The target was a CesT family type III secretion system chaperone from Erwiniaceae: MAASNALKNLLMPLLQAPGEAAPALEDSDSYTLSLSQDLLLELSETPQEFLTVSCLLDIPQERYDEWETLAILLQSNLLGMEHPPIITGLLIEQKKVILWTRQPFVVMDTQSMKVLVERFARQAEHVQAWLLESVETESVEE

The starting nanobody, numbered sequentially along its chain, was: EVQLVESGGGLVQAGGSLRLSCVASGIIESFDNMAWYRQPPGNERDWVATIFVRSTFYADSVKGRFTVSRDNAKNTLYLQMNSLEPEDTATYYCWDSEDNIWGQGTLVTVSS

Computed backbone of the complex, before any changes:
């Protein structure tokens, strides 16, 4: 199997100036970018020839139990999404929310990669902050 | 029309520390994607450190001694240089990836 450097090739121009010595970045099928709130953005070639960007978010149990929270997460996947779409999913066993997108490398370049990563990061931080907000619930039944 | 201005260079003894600043003027949409390079006297420019989004990357020769950071409120990129060695003597340049913009450089001289 021929090794693919597509992910590294898209990432490297964001890390180095043109015509300068390349940073010593290890070859890898995945790289991790740190976001605020201890979030980790994973960029990977999975499956081969595809860029996958993903981020796992924490969801407090009381938010997880709230049908309205889950309904809003589902609404984020509607047909009016910006391209490339960022998909919201639920990992039931882990009780995690996952944001992810997948694009063939052939349609990506350095600029679209930069725009996607920035947009993904902003959305992940926004959704995580929203999930951590207190649930507006009265403890008194009516 | 974005400009980058480095400062903070100077003469320091081996083992000492310096903090470099790179102030961006104008609007930079990609401030998160910035790097430090250095050009030793008589040599080609070498990569030192990069900040991408919030992740940082370092050349092996400076890892553990240098720290890149950013203050978004001041549009400023920093390079904290500790445990300086004479081999760190160079003109240090700030680079922004969005428009391939370079600063004018700030000279760091480390005496033995």
């Amino acid at each position: 199997m021929a090794a693919s450097n597509a992910l590294k090739n898209l990432l490297m121009p964001l890390l180095q100036a043109p015509g300068e010595a390349a940073p010593a970045l290890e070859d890898s099928d995945s790289y991790t970018l740190s976001l605020s709130q201890d979030l980790l953005l994973e960029l990977s070639e999975t499956p081969q020839e595809f860029l996958t960007v993903s981020c796992l978010l924490d969801i407090p149990q009381e938010r997880y139990d709230e049908w309205e929270t889950l309904a809003i997460l589902l609404q984020s996947n509607l047909l009016g999404m910006e391209h490339p779409p960022i998909i919201t999913g639920l990992l039931i066993e882990q009780k995690k929310v996952i944001l992810w997108t997948r694009q063939p490398f052939v349609v990506m370049d350095t600029q679209s990669m930069k725009v996607l990563v920035e947009r993904f990061a902003r959305q992940a931080e926004h959704v995580q902050a929203w999930l951590l907000e207190s649930v507006e619930t009265e403890s008194v039944e009516e | 029309e974005v400009q980058l201005v480095e400062s903070g260079g100077g003469l320091v003894q081996a083992g000492g520390s310096l903090r470099l600043s790179c102030v961006a003027s104008g609007i930079i949409e990609s401030f998160d994607n910035m790097a430090w390079y250095r050009q030793p006297p008589g040599n080609e420019r070498d990569w030192v450190a990069t900040i991408f989004v919030r992740s940082t990357f370092y050349a092996d020769s400076v890892k553990g001694r240098f720290t890149v950071s950013r203050d978004n409120a001041k549009n400023t990129l920093y390079l904290q240089m500790n445990s300086l060695e004479p081999e760190d003597t160079a003109t240090y340049y700030c680079w922004d990836s969005e428009d391939n913009i370079w600063g004018q450089g700030t000279l760091v001289t480390v005496s033995s």

All structures and outcomes here were computed rather than measured, so every effect on binding should be read as a prediction.

## Round 1: S55R, F57L and N100Y

The binder received S55R and F57L in CDR2 and N100Y in CDR3. The original residues had no assignable contacts, because the starting design could not be placed reliably on the target. Predicted affinity was lower, and the start remained the baseline. The variant's placement was also uncertain, leaving no structural explanation.

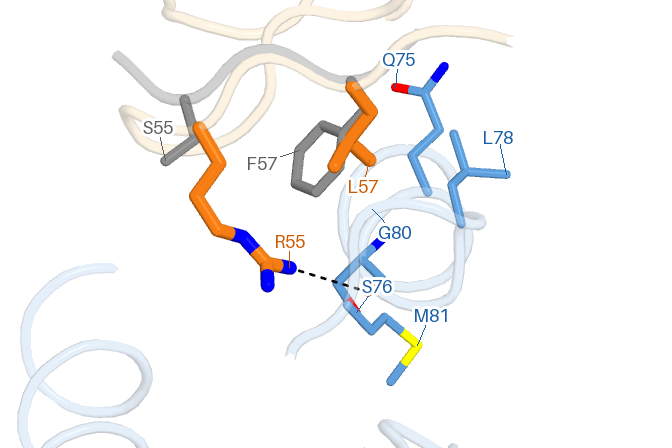
Binder changes S55R and F57L near target Q75, S76, L78 and M81, with the old binder overlaid on the new pose, old side chains in gray, new ones in orange and target residues in blue. In every panel, a dashed line is a polar contact in that particular model; the text counts only contacts that most of the models share.

## Round 2: S55A

S55A removed the hydroxyl from a CDR2 serine that still had no known partner. By the model, this design was far more likely to bind, and it became the baseline. It had a well-defined pose, with A55 against target L33. A methyl group probably suited this nonpolar spot, whereas burying a hydroxyl is costly unless it finds a hydrogen bond.

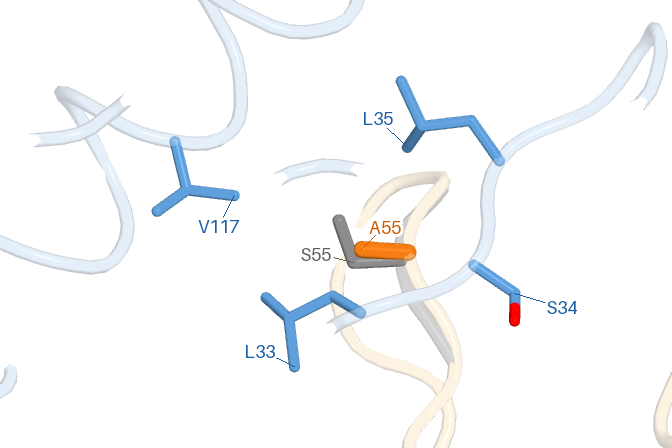
Binder S55A beside target L33, S34, L35 and V117, with the old binder overlaid on the new pose.

## Round 3: F57Y

F57Y added a hydroxyl to a CDR2 ring that lay among target L15, L25, Y31 and L33. The modelled interaction became much weaker, and F57 was retained. The variant had no dependable pose. The largely hydrophobic patch may have offered neither room nor a polar partner for the added group.

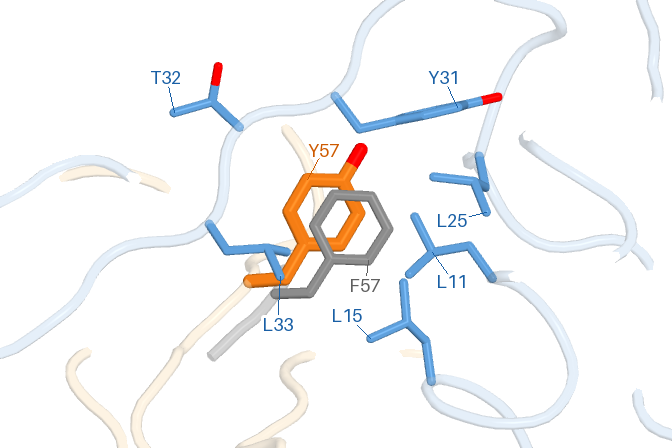
Binder F57Y among target L15, L25, Y31 and L33.

## Round 4: F52S

Binder F52, also in CDR2, rested against target L14, L33 and V117, and F52S replaced its ring with a small polar group. Predicted affinity fell sharply, so the change was dropped. The binder could no longer be placed with confidence, suggesting that nonpolar bulk here helped to anchor it.

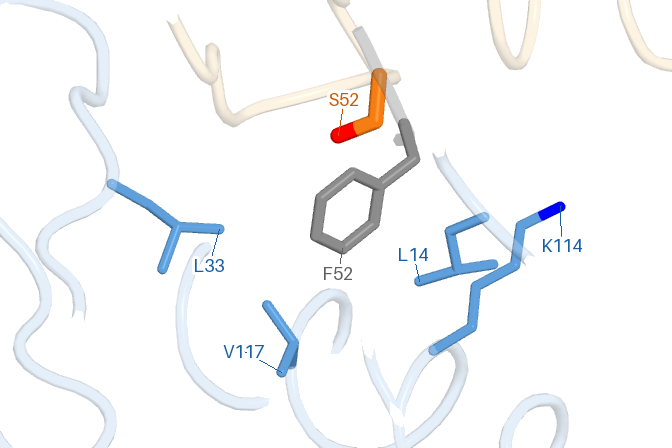
Binder F52S near target L14, L33, K114 and V117.

## Round 5: V53R

V53R put a positive charge at a CDR2 position where valine touched target E118. The design was about as likely to bind as before, by the model, and the baseline kept V53. R53 preserved the contact and added a salt bridge with E118. That attraction may have been offset by the cost of desolvating the charges and restraining a flexible side chain.

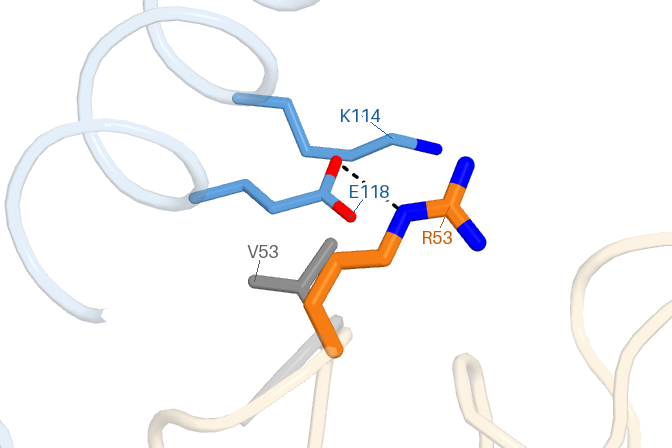
Binder V53R beside target K114 and E118.

## Round 6: F57I

F57I substituted a branched aliphatic side chain for the binder ring that contacted target L15, L25, Y31 and L33. The modelled interaction grew stronger, and the change entered the baseline. I57 touched only L25 and L33, but the binder's framework residue W47 now reached target L25 too. Isoleucine perhaps let the neighboring surfaces fit together better than the ring had.

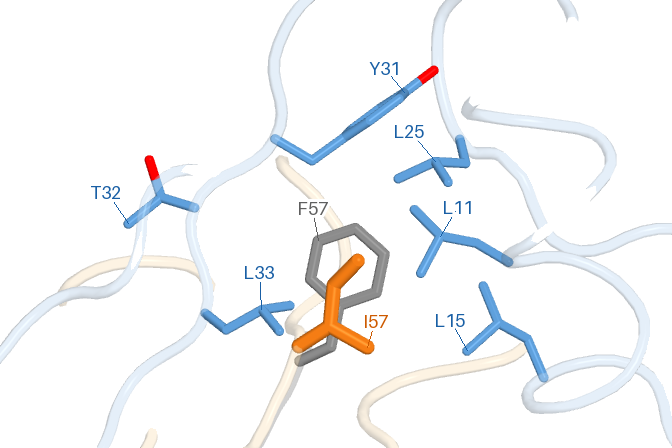
Binder F57I among target L15, L25, Y31 and L33.

## Round 7: T50I

In CDR2, T50 sat against target L15. T50I enlarged this side chain and removed its hydroxyl. By the model, the variant was far less likely to bind, and it was set aside. No reliable pose remained. Although isoleucine is ordinarily a good partner for leucine, this position may have required threonine's smaller size or its polarity.

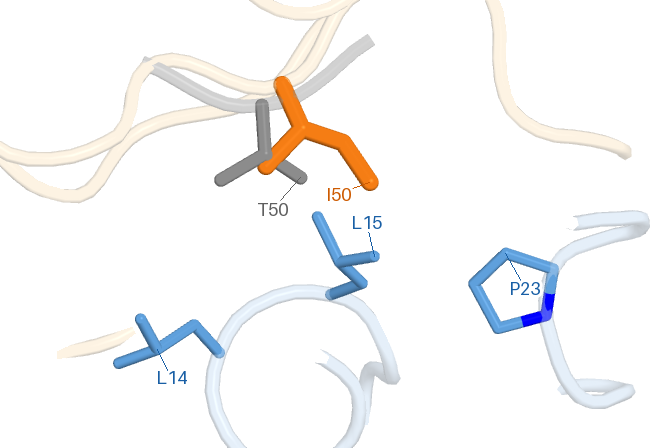
Binder T50I near target L14, L15 and P23.

## Round 8: N33E, T50I and R54E

N33E in CDR1 was combined with T50I and R54E in CDR2. Binder N33 had hydrogen-bonded to target K114, and T50 had touched target L15. Binder R54 had lain along target A121 and the like-charged R122, forming a salt bridge with E125. Predicted affinity was much lower, and the baseline stood.

Binder E33 and E54 formed salt bridges with target K114 and R122, respectively, and I50 met target L14 and L15. However, E54 now faced the negative target E125, and binder Y37, I57 and W95 lost their respective contacts with target E20, L25 and Q16. Given round 7, T50I was a plausible contributor, though its share could not be separated.

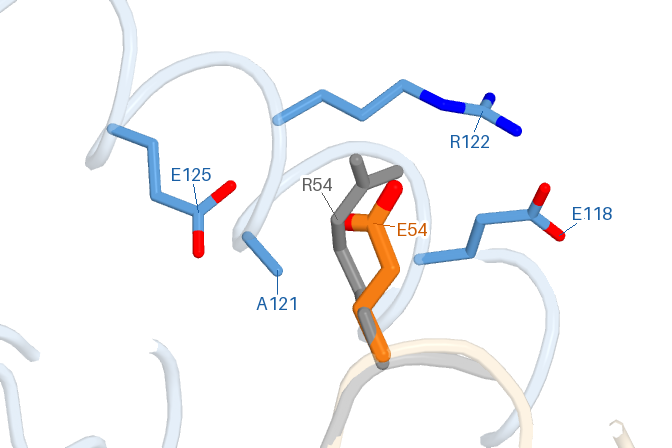
Binder R54E beside target E118, A121, R122 and E125.

## Round 9: Y58E

Y58E exchanged a CDR2 tyrosine, which only grazed target S34, for an acidic residue. The modelled interaction was essentially unchanged, and Y58 stayed. E58 made only a glancing contact with target L25, so this side chain probably contributed little to the interface.

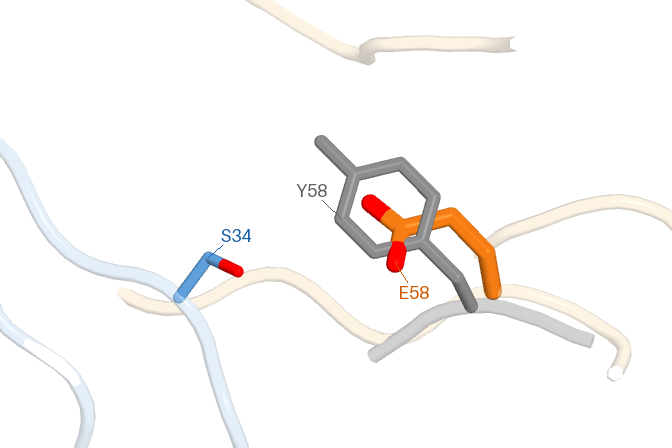
Binder Y58E near target S34.

## Round 10: I57V

I57V removed one carbon from the CDR2 side chain that spanned target L25 and L33. Predicted affinity dropped, and the baseline kept isoleucine. V57 still met L33, but both it and binder W47 lost touch with L25. Together with the aromatic variants, this suggested a site selective for shape, with valine too short and a ring less well accommodated than isoleucine.

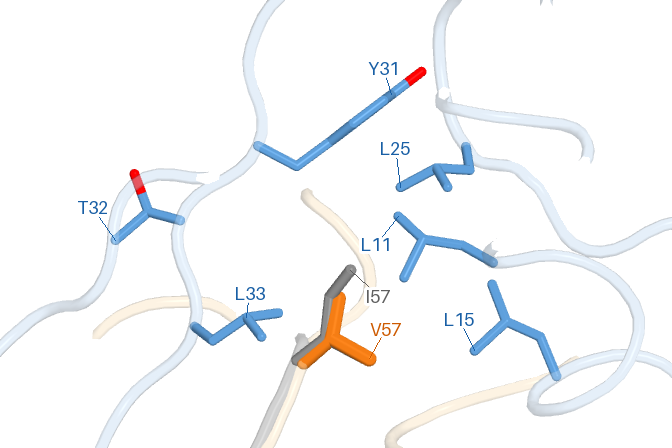
Binder I57V among target L15, L25, Y31 and L33.

## Round 11: R54E, T56V and Y58R

R54E, T56V and Y58R all fell within CDR2. Binder R54 had contacted target A121 and R122 and paired with E125, while T56 shared a backbone hydrogen bond with target S34, which binder Y58 brushed. Predicted affinity stayed about level, and none of the changes was kept.

E54 only skimmed target S34 and L35. V56 preserved the backbone bond, which needs no particular side chain, and R58 added a hydrogen bond to S34. That gain may have balanced the lost salt bridge, or each change may have mattered little.

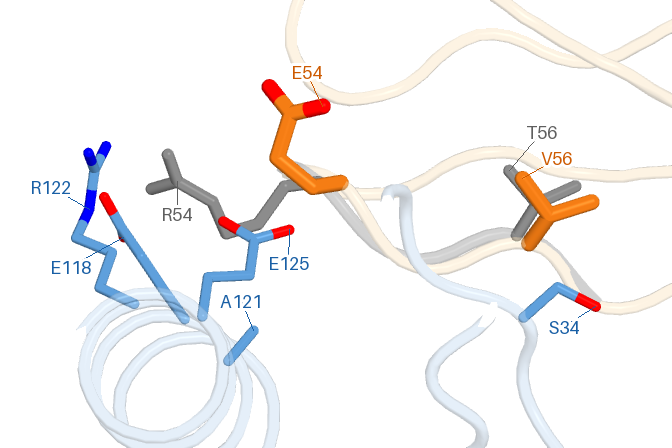
Binder R54E and T56V with target S34, A121, R122 and E125.

## Round 12: N33V

N33V replaced the CDR1 asparagine that leaned on target K114 and hydrogen-bonded to it. By the model, binding was about equally likely, and the baseline did not move. V33 turned to target L14, binder D32 formed a salt bridge with K114, and binder W95 lost target Q16. The exchange of contacts appeared to be roughly even.

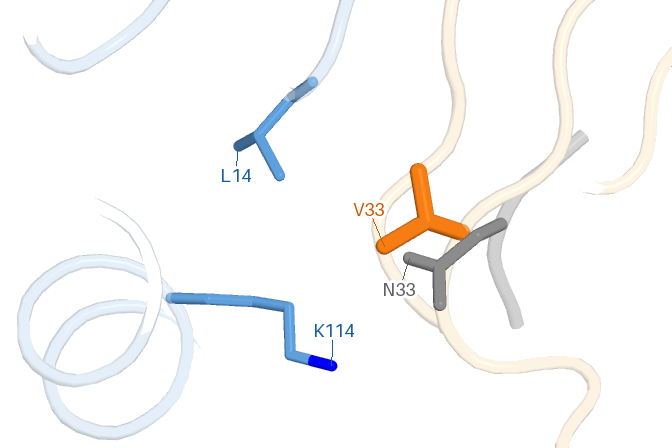
Binder N33V near target L14 and K114.

## Round 13: F52Y

F52Y placed a hydroxyl on the CDR2 ring that covered target L14, L33 and V117. The modelled interaction weakened greatly, and the change was discarded. Y52 left those partners for target K114. Binder R54 gained close contact with target E125, but binder I57 and W95 separated from target L25 and Q16. As with serine, a polar group seemed poorly suited to this hydrophobic site.

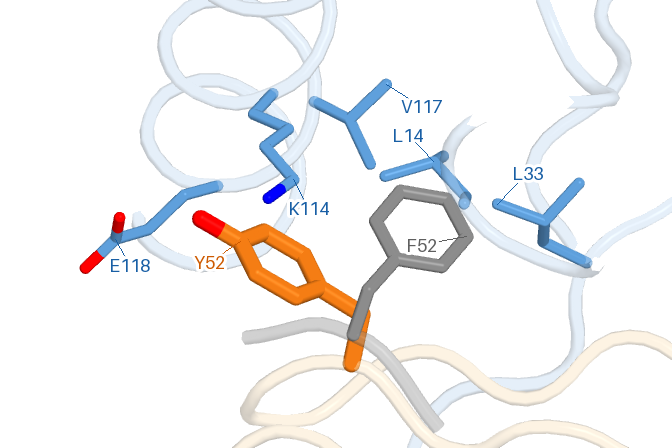
Binder F52Y among target L14, L33, K114 and V117.

## Round 14: F52I, S97H and E98D

F52I in CDR2 accompanied S97H and E98D in CDR3. Binder F52 had contacted target L14, L33 and V117, whereas S97 and E98 had no lasting partners. Predicted affinity rose, and all three changes joined the baseline.

I52 lay against target L14 and K114. H97 touched L14 and hydrogen-bonded to the backbone of target P13, and D98 formed a salt bridge with K114. Binder R54 also gained a salt bridge with target E118, while binder Y37 lost target E20. The combination probably benefited from engaging more of CDR3 while keeping position 52 nonpolar, but no single change could be credited.

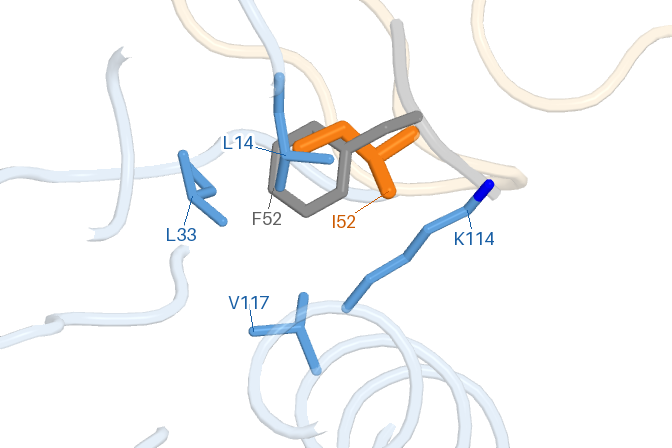
Binder F52I among target L14, L33, K114 and V117.

## Round 15: R54T, D98N and N100S

R54T in CDR2 came with D98N and N100S in CDR3. Binder R54 had formed salt bridges with target E118 and E125, D98 had paired with target K114, and N100 had rested on target P18. The resulting design was less likely to bind, by the model, and was not carried forward.

T54 hydrogen-bonded to E125, N98 hardly reached K114, and S100 had no persistent contact. Binder Y37 and I57 gained contacts, but I52 and H97 lost some, and binder D32 approached the like-charged target E118. The missing salt bridges offered a likely explanation, although their effect was not isolated.

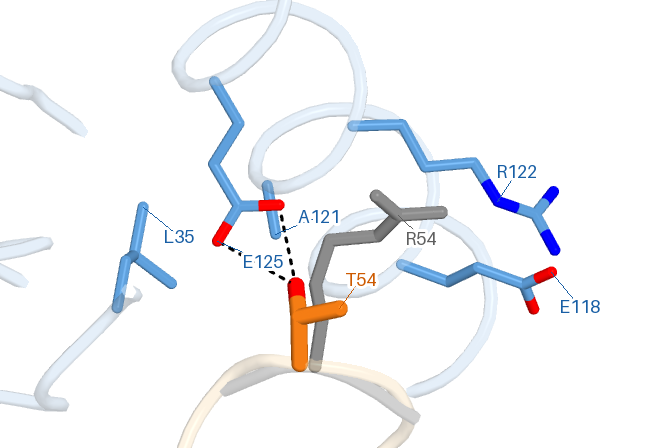
Binder R54T beside target E118, A121, R122 and E125.

## Round 16: Y58R

Y58R, now made alone, replaced the CDR2 tyrosine that lightly touched target S34. There was no appreciable shift in predicted affinity, and Y58 was retained. R58 likewise only brushed S34, without the hydrogen bond of round 11. Binder Y37 regained target E20, and binder R54 sat less closely against target E118. Tolerance of either charge supported a peripheral role for position 58.

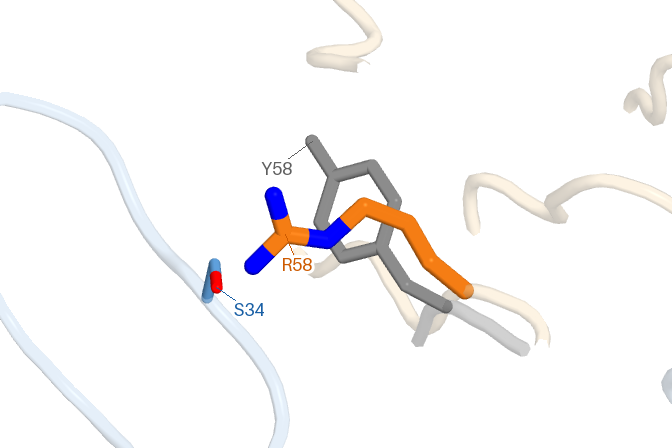
Binder Y58R near target S34.

## Round 17: T50L

T50L introduced leucine where the CDR2 threonine met target L15. The modelled interaction was far weaker, and T50 stayed. L50 still touched L15, and binder N33 gained a hydrogen bond to target K114. However, binder Y37 lost its hydrogen bond to the backbone of target A17, and binder W95 left target P18. Leucine and isoleucine may both have been too bulky here, although a need for the hydroxyl remained possible.

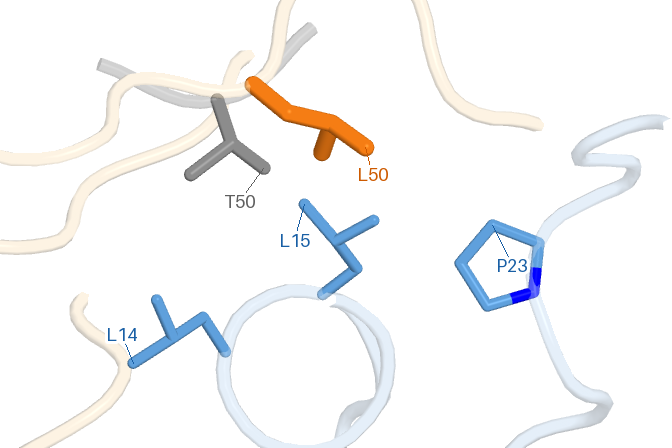
Binder T50L near target L14, L15 and P23.

## Round 18: N33T

N33T changed a CDR1 asparagine that, in this baseline, had only faint contact with target L14 and K114. Predicted affinity was higher, and the change was kept. T33 settled against L14, and binder Y37 recovered target E20. A compact, branched side chain probably fitted well beside the leucine. Valine had reached L14 without benefit in round 12, so either threonine's hydroxyl or the altered baseline may have made the difference.

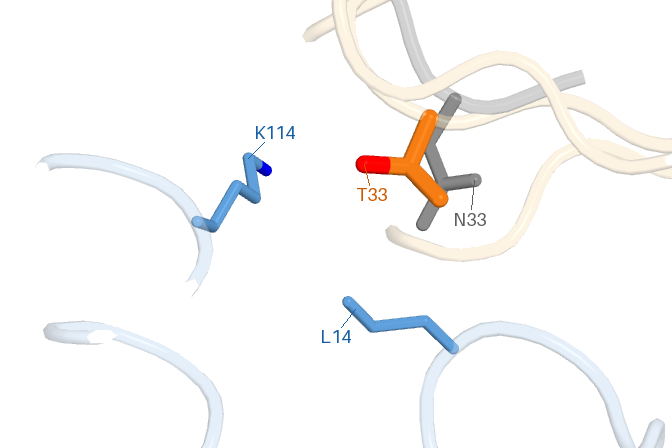
Binder N33T near target L14 and K114.

## What the predictions favored

The best design carried N33T, F52I, S55A, F57I, S97H and E98D and was, by the model, far more likely to bind than the start. Its sequence was: EVQLVESGGGLVQAGGSLRLSCVASGIIESFDTMAWYRQPPGNERDWVATIIVRATIYADSVKGRFTVSRDNAKNTLYLQMNSLEPEDTATYYCWDHDDNIWGQGTLVTVSS

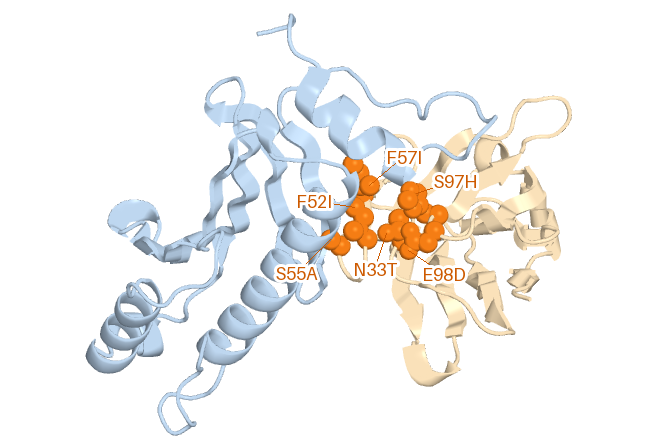
The whole final complex, with the target in pale blue, the binder in pale orange and side chains that differ from the start as orange spheres.

The confidently modelled interface centered on the target's leucines, where the predictions favored small or medium side chains. Binder A55 and I57 met target L33, binder T33 and I52 met target L14, and binder T50 met target L15. The binder's framework W47 extended this nonpolar surface across target L15, P23 and L25.

Polar contacts accompanied this core. Binder T56 hydrogen-bonded to the target backbone at S34, Y37 at L15 and A17, and H97 at P13. The predictions also favored complementary charges, with binder R54 facing target E118 and E125 and binder D98 facing target K114, though these positions were varied only in combinations. Binder R45 paired with target E20, and binder W95, N100 and W102 lined the target loop from Q16 to E20.

The predictions disfavored serine or tyrosine at binder position 52, serine at 55, tyrosine or valine at 57, and isoleucine or leucine at 50. Added charge at 53 or 58 brought no predicted gain. Overall, the modelled target preferred closely sized side chains over its leucines, and a new salt bridge was not by itself enough to raise predicted affinity.